The target is a bacterial hydroxypyruvate isomerase.

Target sequence: MSRTAPLSVNVELLFREAGDDLGERIRAAADHGIGTVEIWSHSDKDLDGIRKALDATGSSLRTLLVEGRLTLADARTREEFLGHVRAAAEAAVRLGCTRIVTGSGVGLPYMKRAVQHSVVVDALKAGAEIAAAHGVTILLENLNTRVDHPGTLFDTTAECLAAVRAVGSPGLALLYDVYHSLQMGEAPERELAGSVEYVSHVQIADLPDRTEPGTGTVDWAAQLRTLRSLGYDGPIGLEYQPTTDSRTSLRAIEAIAAAL

Starting binder sequence: MSRRSKEERLAEMIEDHKEAVEGFLKSVEEESKKIRELVSAGELKKAKKWFENFEFVTAHSIKFFLEDLADIDELFAELLGGEPSGLVDPYL

The predicted pose of the binder on its target:
């Protein structure tokens, strides 16, 4: 019994053909048939224009980022981090978005890893309280240090899940990014076994170049079936660099999602 | 905090600062080598990503080291009944 896996699209990367205005990109995505979108930063955007486009198309915003590059592993940065969480949560509420995304921050080479993990968990706990007070959840994202994010402290899914469990709050969950996980040599069936209840969003892109599904080495039908069998039934977020026009780049993954 | 506890904390802060600087210098050696290897291999986009992390860690570690020294200066002033020296500017 097959069901269509819902897709979301990152309009920072997709539908750029509609111009620089994210509202126009949201309209283009909706015209293509995708009513769930993602953005990155909020502070440099026309939030009223985005909200108008979401309302006009009946679309939803799935995620936006907690801004700022920080070393959360040093408690002296915590007040700044919490300010960034508050700003992201306020932008999210304004846009009807319930998910704000962060990584663990940059690691400090001169501190023991376990000490840094503890300090980051404390920061995430405080951040989760702020987010929950706004009706928003922080999504901690697994990031890869091999290609895209050198120096990121938590570069395994296991470390991210350990932090989510240690905080134990509805204000903190996992964004599982399959692209980053595979770049670290992980496998979803091993990393998410017994933990799928913590996964609030999933993102994908093909390996090795972070391009659309179908251009690289990954069997996306198998990957999506694995996520489904583990119990993930939320949207699949498309965060890739298209090698063609956006609509053409979506064909392969749309066919796979429809066949599940 | 007692005077003895403040003296113990001062000694601890000085030792922690020394260890942090030593660990940082090891990291500089390792990261600069990695960046040079990437440049030599012609992987300039990857080298730039590693350099950006190296730059970030270096800038923030220097700021943290200056904050450590300012905190040590403050604790000396508390123990000796005076003002901090003010020799360190943590806003470098």
């Amino acid at each position: 019994m097959s069901r269509t896996a819902p897709l979301s699209v990152n309009v920072e990367l997709l539908f750029r053909e509609a111009g620089d205005d994210l509202g126009e990109r949201i309209r283009a995505a909706a015209d293509h048939g995708i009513g769930t979108v993602e953005i990155w930063s909020h502070s440099d955007k026309d939030l009223d224009g985005i909200r108008k486009a979401l309302d006009a198309t009946g679309s939803s915003l799935r995620t936006l980022l907690v801004e700022g590059r920080l070393t959360l592993a040093d408690a002296r940065t915590r007040e700044e981090f919490l300010g960034h969480v508050r700003a992201a949560a306020e932008a999210a509420v304004r846009l009807g978005c319930t998910r704000i995304v962060t990584g663990s921050g940059v690691g400090l080479p001169y501190m023991k890893r376990a000490v840094q993990h503890s300090v980051v968990v404390d920061a995430l706990k405080a951040g989760a309280e702020i987010a929950a007070a706004h009706g928003v959840t922080i999504l901690l994202e697994n990031l890869n240090t091999r290609v895209d994010h050198p120096g990121t402290l938590f570069d395994t899914t296991a470390e991210c899940l350990a932090a989510v469990r240690a905080v134990g709050s509805p204000g903190l969950a996992l964004l599982y990014d399959v692209y980053h996980s595979l770049q670290m040599g992980e496998a979803p069936e091993r990393e998410l076994a017994g933990s799928v209840e913590y996964v609030s969003h999933v993102q994908i892109a093909d390996l090795p170049d972070r391009t659309e599904p179908g251009t690289g080495t990954v069997d996306w039908a198998a990957q999506l079936r694995t996520l489904r069998s583990l119990g993930y039934d939320g949207p699949i977020g498309l965060e890739y660099q298209p090698t063609t026009d956006s609509r053409t780049s979506l064909r392969a993954i749309e066919a796979i999602a429809a066949a599940l | 905090m007692s005077r003895r506890s403040k003296e113990e904390r001062l000694a601890e802060m000085i030792e922690d600062h020394k260890e942090a600087v030593e660990g940082f210098l090891k990291s500089v050696e390792e990261e600069s080598k990695k960046i040079r290897e990437l440049v030599s291999a012609g992987e300039l986009k990857k080298a730039k990503k590693w350099f950006e992390n190296f730059e970030f860690v270096t800038a923030h570690s220097i700021k943290f080291f200056l904050e450590d020294l300012a905190d040590i200066d403050e604790l000396f002033a508390e123990l000796l009944g005076g003002e901090p020296s003010g020799l360190v500017d943590p806003y470098l």

All structures and binding effects described here were computed, and none was measured.

## Mutant 1

Phe56→Tyr/Ser61→Asp/Phe64→Trp, all in the binder's second helix, was predicted to impair binding severely. In the starting design, which served as the baseline, Phe56 lay against target Arg69, Leu70 and Val106, Ser61 against target Tyr110, and Phe64 against target Asp74, Arg76, Thr77 and Leu108. The mutant could not be placed reliably. Added bulk or a buried charge may have been responsible.

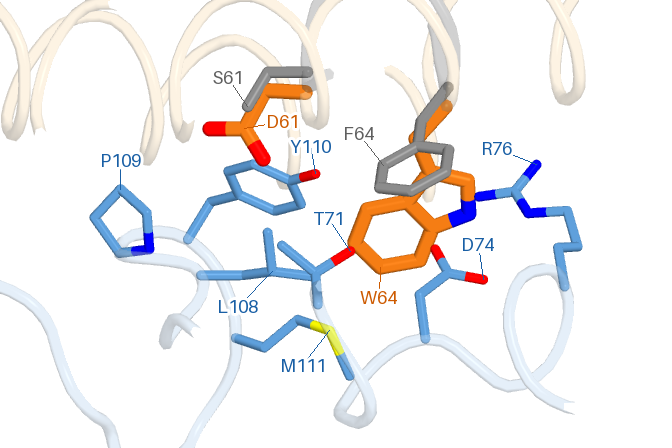
Phe64→Trp and Ser61→Asp laid onto the earlier design's pose near target Asp74, Arg76 and Tyr110, with old side chains gray, new ones orange and target residues blue. These views use one predicted model apiece and draw its polar contacts as dashes; the discussion ignores those that don't recur across predictions.

## Mutant 2

Glu67→His was predicted to leave binding about the same. Histidine still rested against target Arg76 but lacked glutamate's salt bridge, suggesting that this charge pair contributed little. The baseline stayed.

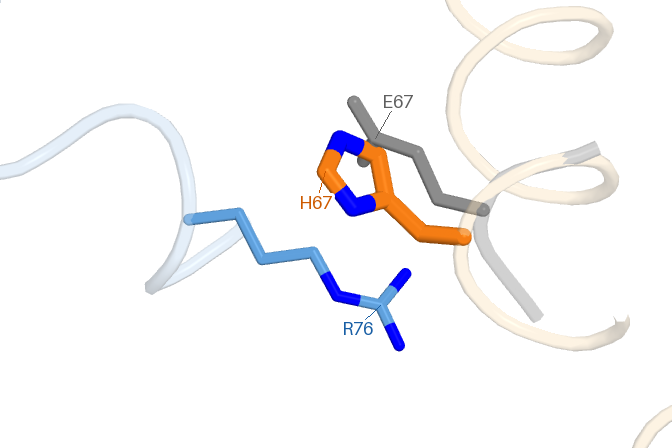
Glu67→His beside target Arg76.

## Mutant 3

Phe56→His/Val57→Tyr/Asp68→Gln was predicted to impair binding and was dropped. The substitutions made position 56 more polar, enlarged the residue touching target Pro109, and removed the charge paired with target Arg76. Without a dependable model of the complex, their effects could not be separated.

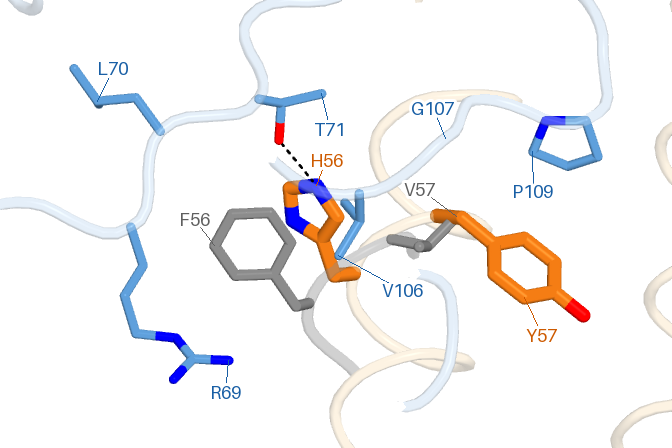
Phe56→His and Val57→Tyr near target Arg69, Val106 and Pro109.

## Mutant 4

Lys46→Leu was predicted to improve binding and became the baseline. In the second helix, lysine had only grazed target Arg146, whereas leucine packed against target Val147. Binder Lys49 also settled against target Asp148. Pairing two nonpolar side chains probably helped, as may removing a positive charge near an arginine.

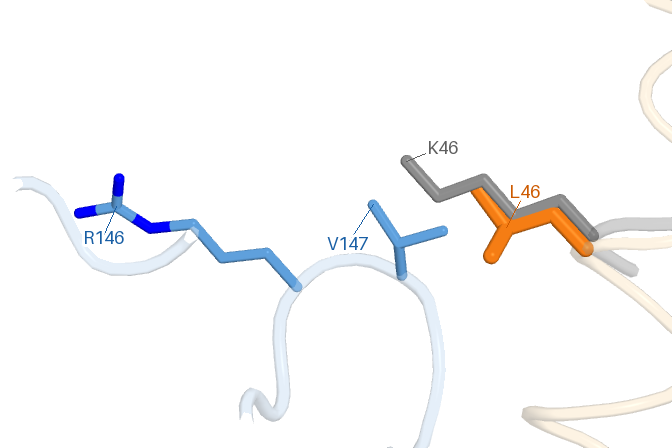
Lys46→Leu beside target Arg146 and Val147.

## Mutant 5

A large predicted loss of binding followed Asn53→Arg, which was discarded. Asparagine had sat against target Pro150, and the mutant had no convincing bound position. Arginine may have been too long for this site, or repelled by nearby target Arg69.

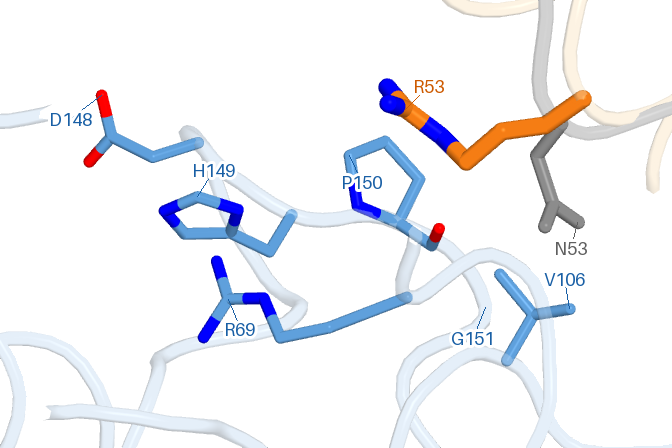
Asn53→Arg near target Arg69, Pro150 and Gly151.

## Mutant 6

Lys49→Ser/Asn53→Tyr/Phe56→Met was predicted to impair binding greatly, so the baseline held. Serine kept target Pro150 but lost Asp148, and methionine kept target Arg69 and Val106 but lost Leu70. Tyrosine reached beyond target Pro150 to Val106 and Gly151, while binder Phe64 lost a backbone hydrogen bond with target Arg76. Wider contact at one position evidently did not guarantee a better design.

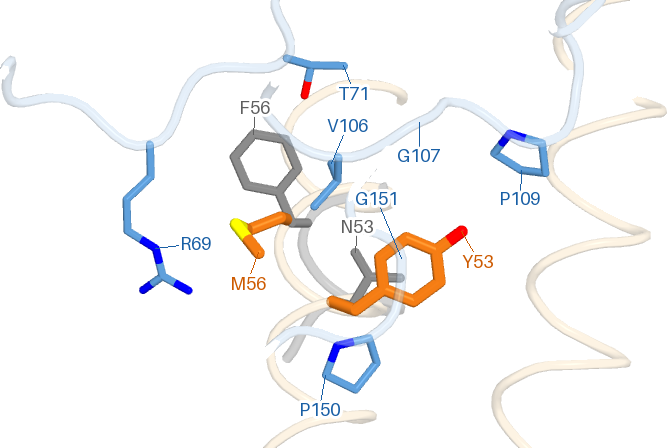
Asn53→Tyr and Phe56→Met near target Arg69, Val106, Pro150 and Gly151.

## Mutant 7

Leu46→Val/Glu52→Ser/Phe64→Val/Glu67→Pro was set aside because it was predicted to impair binding. The shorter Val46 scarcely reached target Val147, Val64 left the target's Thr71–Thr77 loop for Tyr110, and Pro67 lost the salt bridge to target Arg76. Proline also tends to disrupt helices. These costs apparently outweighed Ser52's new hydrogen bonds to target Arg69.

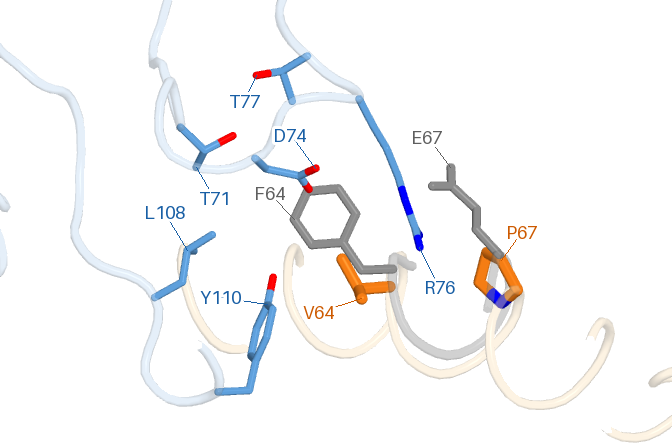
Phe64→Val and Glu67→Pro near target Asp74, Arg76 and Tyr110.

## Mutant 8

Glu31→Gln/Trp50→Phe/Asn53→His/Phe64→His made little predicted difference to binding and was not kept. Position 31, in the first helix, stayed clear of the target. Phe50 touched target Arg146 as well as Pro150, and His53 hydrogen-bonded to the backbone of that proline. His64 shifted to target Tyr110, while binder His60 engaged target Thr71 and Asp74. Gains may have balanced losses, which included binder Ser61's hydrogen bond to target Tyr110.

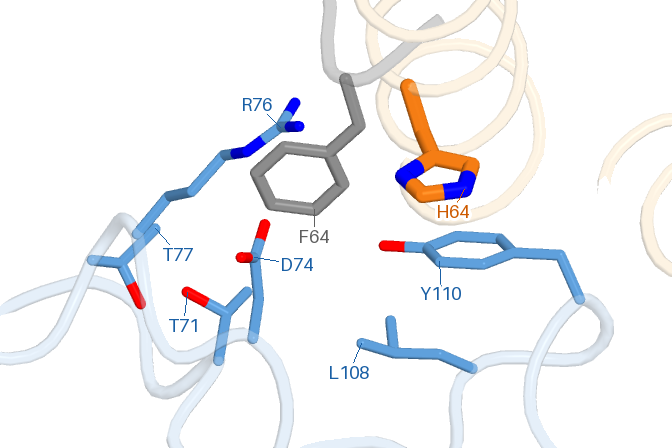
Phe64→His near target Thr71, Asp74, Arg76 and Tyr110.

## Mutant 9

With Ala20→Leu/Glu52→Arg/Glu67→Asp, predicted binding was essentially unchanged, and so was the baseline. Leu20, in the first helix, made fuller contact with target Tyr110, while position 52 still only brushed target Arg69. The shorter Asp67 touched target Arg76 without a salt bridge, again suggesting that this pairing was dispensable.

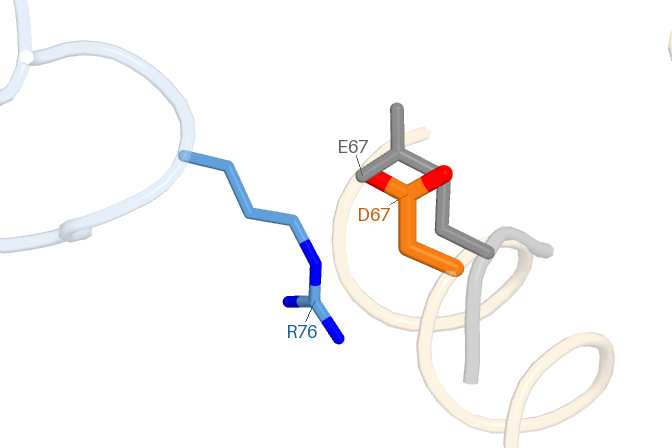
Glu67→Asp beside target Arg76.

## Mutant 10

Arg4→Lys/Glu55→Gln/Phe64→His/Glu67→His was predicted to improve binding, and all four substitutions entered the baseline. Positions 4 and 55 made no lasting target contact. His64 gave up phenylalanine's packing along the target's Thr71–Thr77 loop, instead hydrogen-bonding to target Arg76 and resting on Tyr110. His67 touched that same arginine. Binder Phe56 and His60 gained target Thr71, and binder Val57 gained target Val106.

A compact polar ring may have suited position 64, between a charged and an aromatic neighbour. However, His64 had also appeared in neutral Mutant 8, and His67 alone had been neutral, so neither could take the credit.

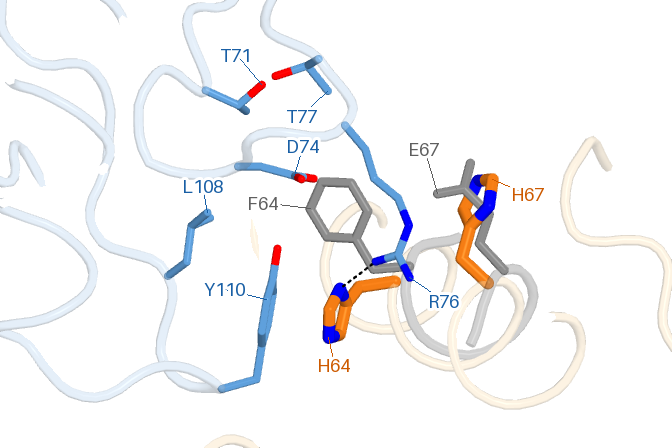
Phe64→His and Glu67→His near target Asp74, Arg76 and Tyr110.

## Mutant 11

Trp50→Met had no appreciable effect on predicted binding and was not adopted. Methionine covered target Pro150 as tryptophan had, implying that a nonpolar side chain sufficed without an aromatic ring.

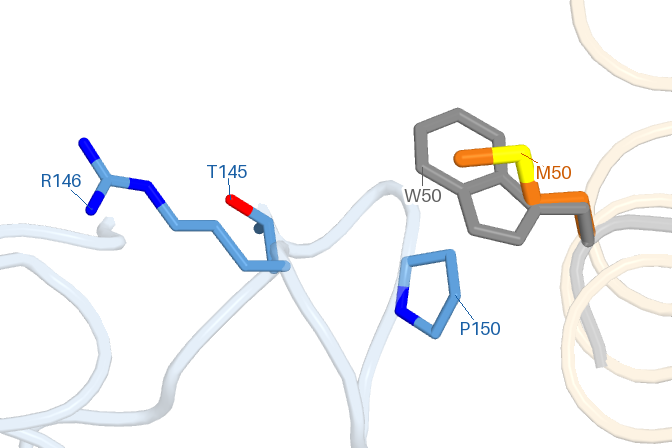
Trp50→Met near target Arg146 and Pro150.

## Mutant 12

Gly23→Asn/Leu46→Gln/Asp71→Asn was predicted to impair binding sharply and was abandoned. Asn23 only skimmed target Pro109 and Tyr110. Gln46 exchanged packing on target Val147 for a hydrogen bond to its backbone, and binder Asn71 lost aspartate's salt bridge to target Arg76. Either the lost nonpolar contact or the lost charge pair could have mattered.

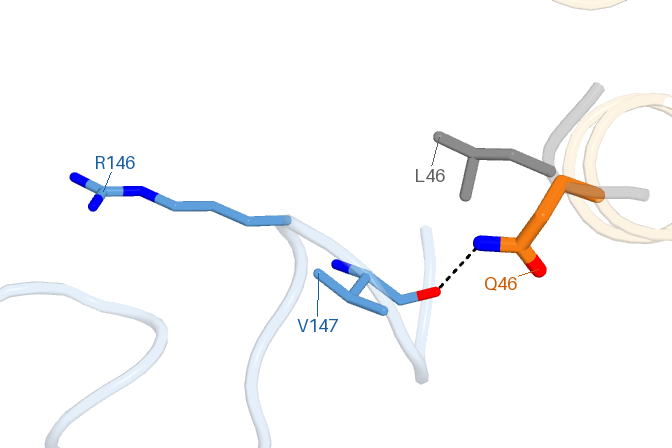
Leu46→Gln beside target Arg146 and Val147.

## Mutant 13

His17→Phe/Asp68→Glu/Asp89→Lys became the baseline after it was predicted to improve binding. None of the new residues, in the first helix, second helix and a loop respectively, touched the target consistently, and position 68 lost its faint contact with target Arg76. Binder Trp50 gained target Arg146, but the contacts did not really explain the improvement.

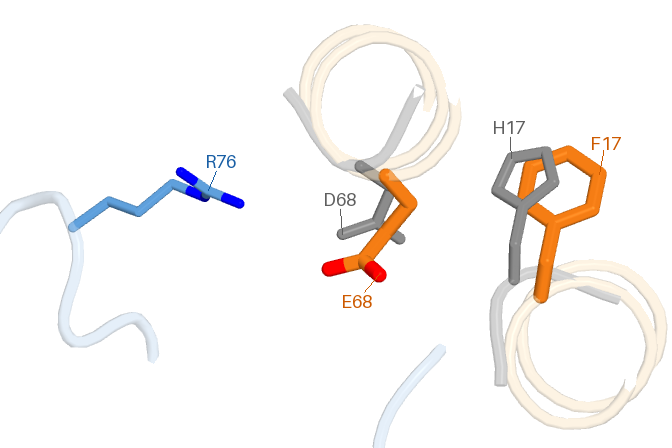
Asp68→Glu and His17→Phe, with target Arg76.

## Mutant 14

For Ala20→Leu/Ser27→Trp/Leu46→Ile, the prediction was strongly impaired binding, and the baseline was retained. Positions 20 and 27 still met target Tyr110 and Pro109, but Ile46 lost target Val147, and binder His60 lost target Tyr110. Leu20 had been tolerated in Mutant 9, which pointed tentatively to tryptophan's bulk or isoleucine's different branching.

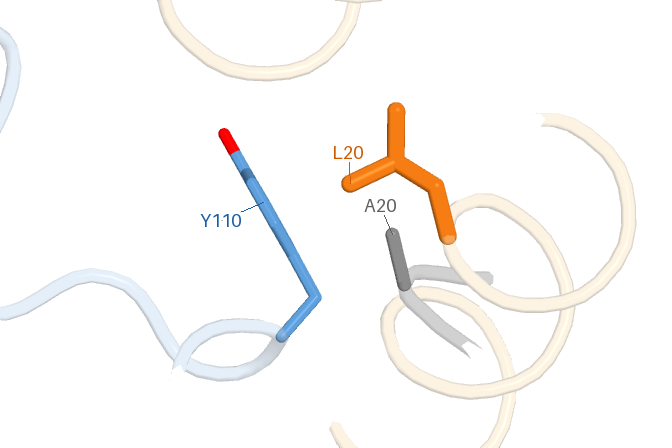
Ala20→Leu beside target Tyr110.

## Mutant 15

Phe24→Trp/Glu52→Gln/His64→Trp was predicted to impair binding and was not carried forward. Trp24 remained marginal to target Pro109, and Gln52 lost a weak contact with target Arg69. Trp64 added target Met111 to its contact with Tyr110, but binder His60 lost that tyrosine and binder Trp50 lost target Arg146. The larger ring may have displaced its neighbours.

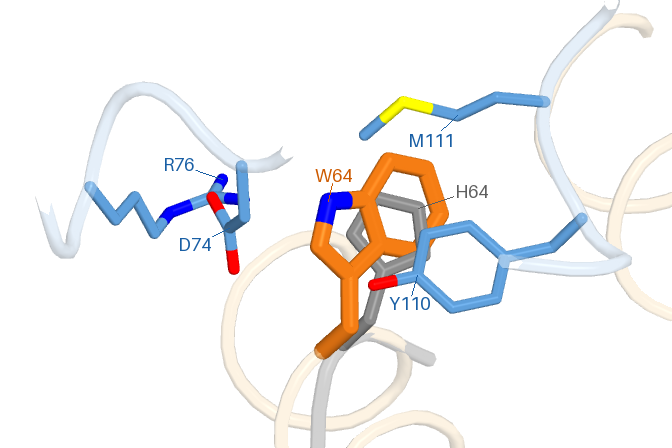
His64→Trp near target Arg76, Tyr110 and Met111.

## Mutant 16

Ser61→Ile alone was predicted to impair binding severely and was discarded. Isoleucine touched target Pro109 in addition to Tyr110, but binder His60 and Phe65 both lost their packing on that tyrosine. The small serine probably left room for these residues to close around the ring.

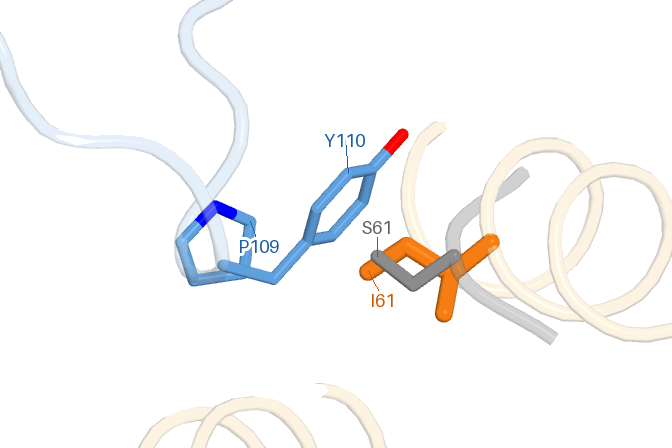
Ser61→Ile beside target Pro109 and Tyr110.

## Mutant 17

Phe24→Tyr/Leu46→Phe/Phe56→Leu/His64→Leu was predicted to impair binding greatly, leaving the baseline in place. The original residues had lain lightly against target Pro109 (Phe24) and more fully against target Val147 (Leu46), Arg69, Thr71 and Val106 (Phe56), and Tyr110 (His64). No trustworthy complex emerged to show which disruption mattered most.

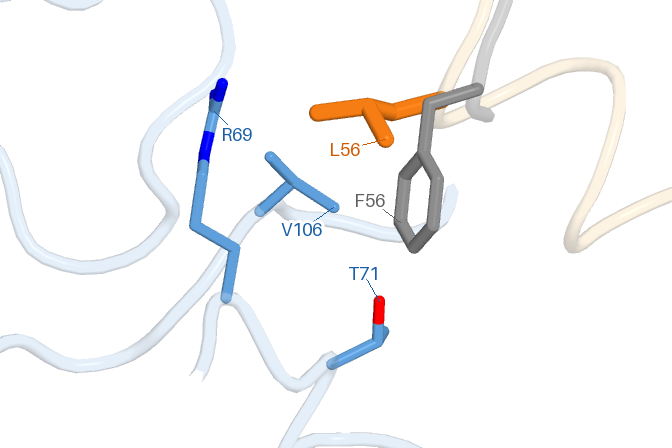
Phe56→Leu near target Arg69, Thr71 and Val106.

## The final design

The best design was Mutant 13, which was predicted to bind far better than the start and had a confidently modelled interface. It carried Arg4→Lys/His17→Phe/Lys46→Leu/Glu55→Gln/Phe64→His/Glu67→His/Asp68→Glu/Asp89→Lys.

Final binder sequence: MSRKSKEERLAEMIEDFKEAVEGFLKSVEEESKKIRELVSAGELKLAKKWFENFQFVTAHSIKHFLHELADIDELFAELLGGEPSGLVKPYL

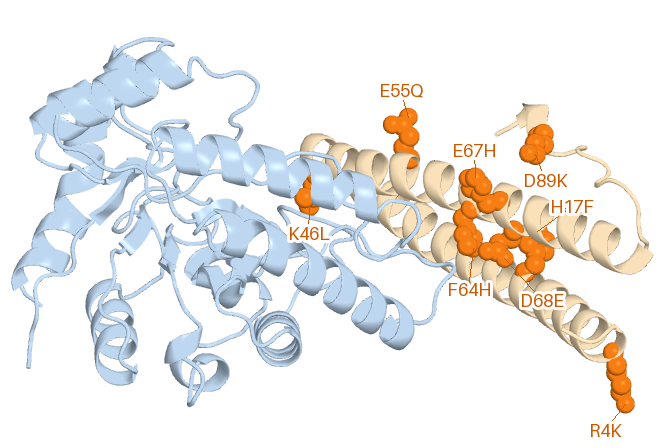
The whole final complex, with the target pale blue, the binder pale orange and side chains that differ from the start as orange spheres.

## What the predictions favored

The predictions favored a binder whose second helix spanned three patches of target loops. At target Arg146–Pro150, leucine at binder position 46 gave the only gain traced to a single substitution. Lys49 paired with target Asp148 and the backbone of Val147. Position 50 accepted several large nonpolar residues, while position 53 suited asparagine, or perhaps histidine, but not arginine.

Around target Val106–Tyr110, the predictions favored a small residue at binder position 61, with His60, His64 and Phe65 gathered around the tyrosine. Binder Val57 and the first helix's Ala20 and Ser27 completed this patch.

At target Arg69–Arg76, binder Phe56 lay over Arg69 and Thr71, and binder His60 hydrogen-bonded to Asp74. Every mutant replacing Phe56 fared worse, although each carried other substitutions. Binder Asp71 supplied a salt bridge to target Arg76, while position 67 needed no negative charge.

The clearest things to avoid were arginine at binder position 53 and isoleucine at 61. Evidence from combined substitutions also argued, less firmly, against tryptophan at 64 and against replacing Leu46. Added bulk repeatedly made new contacts without improving predicted binding.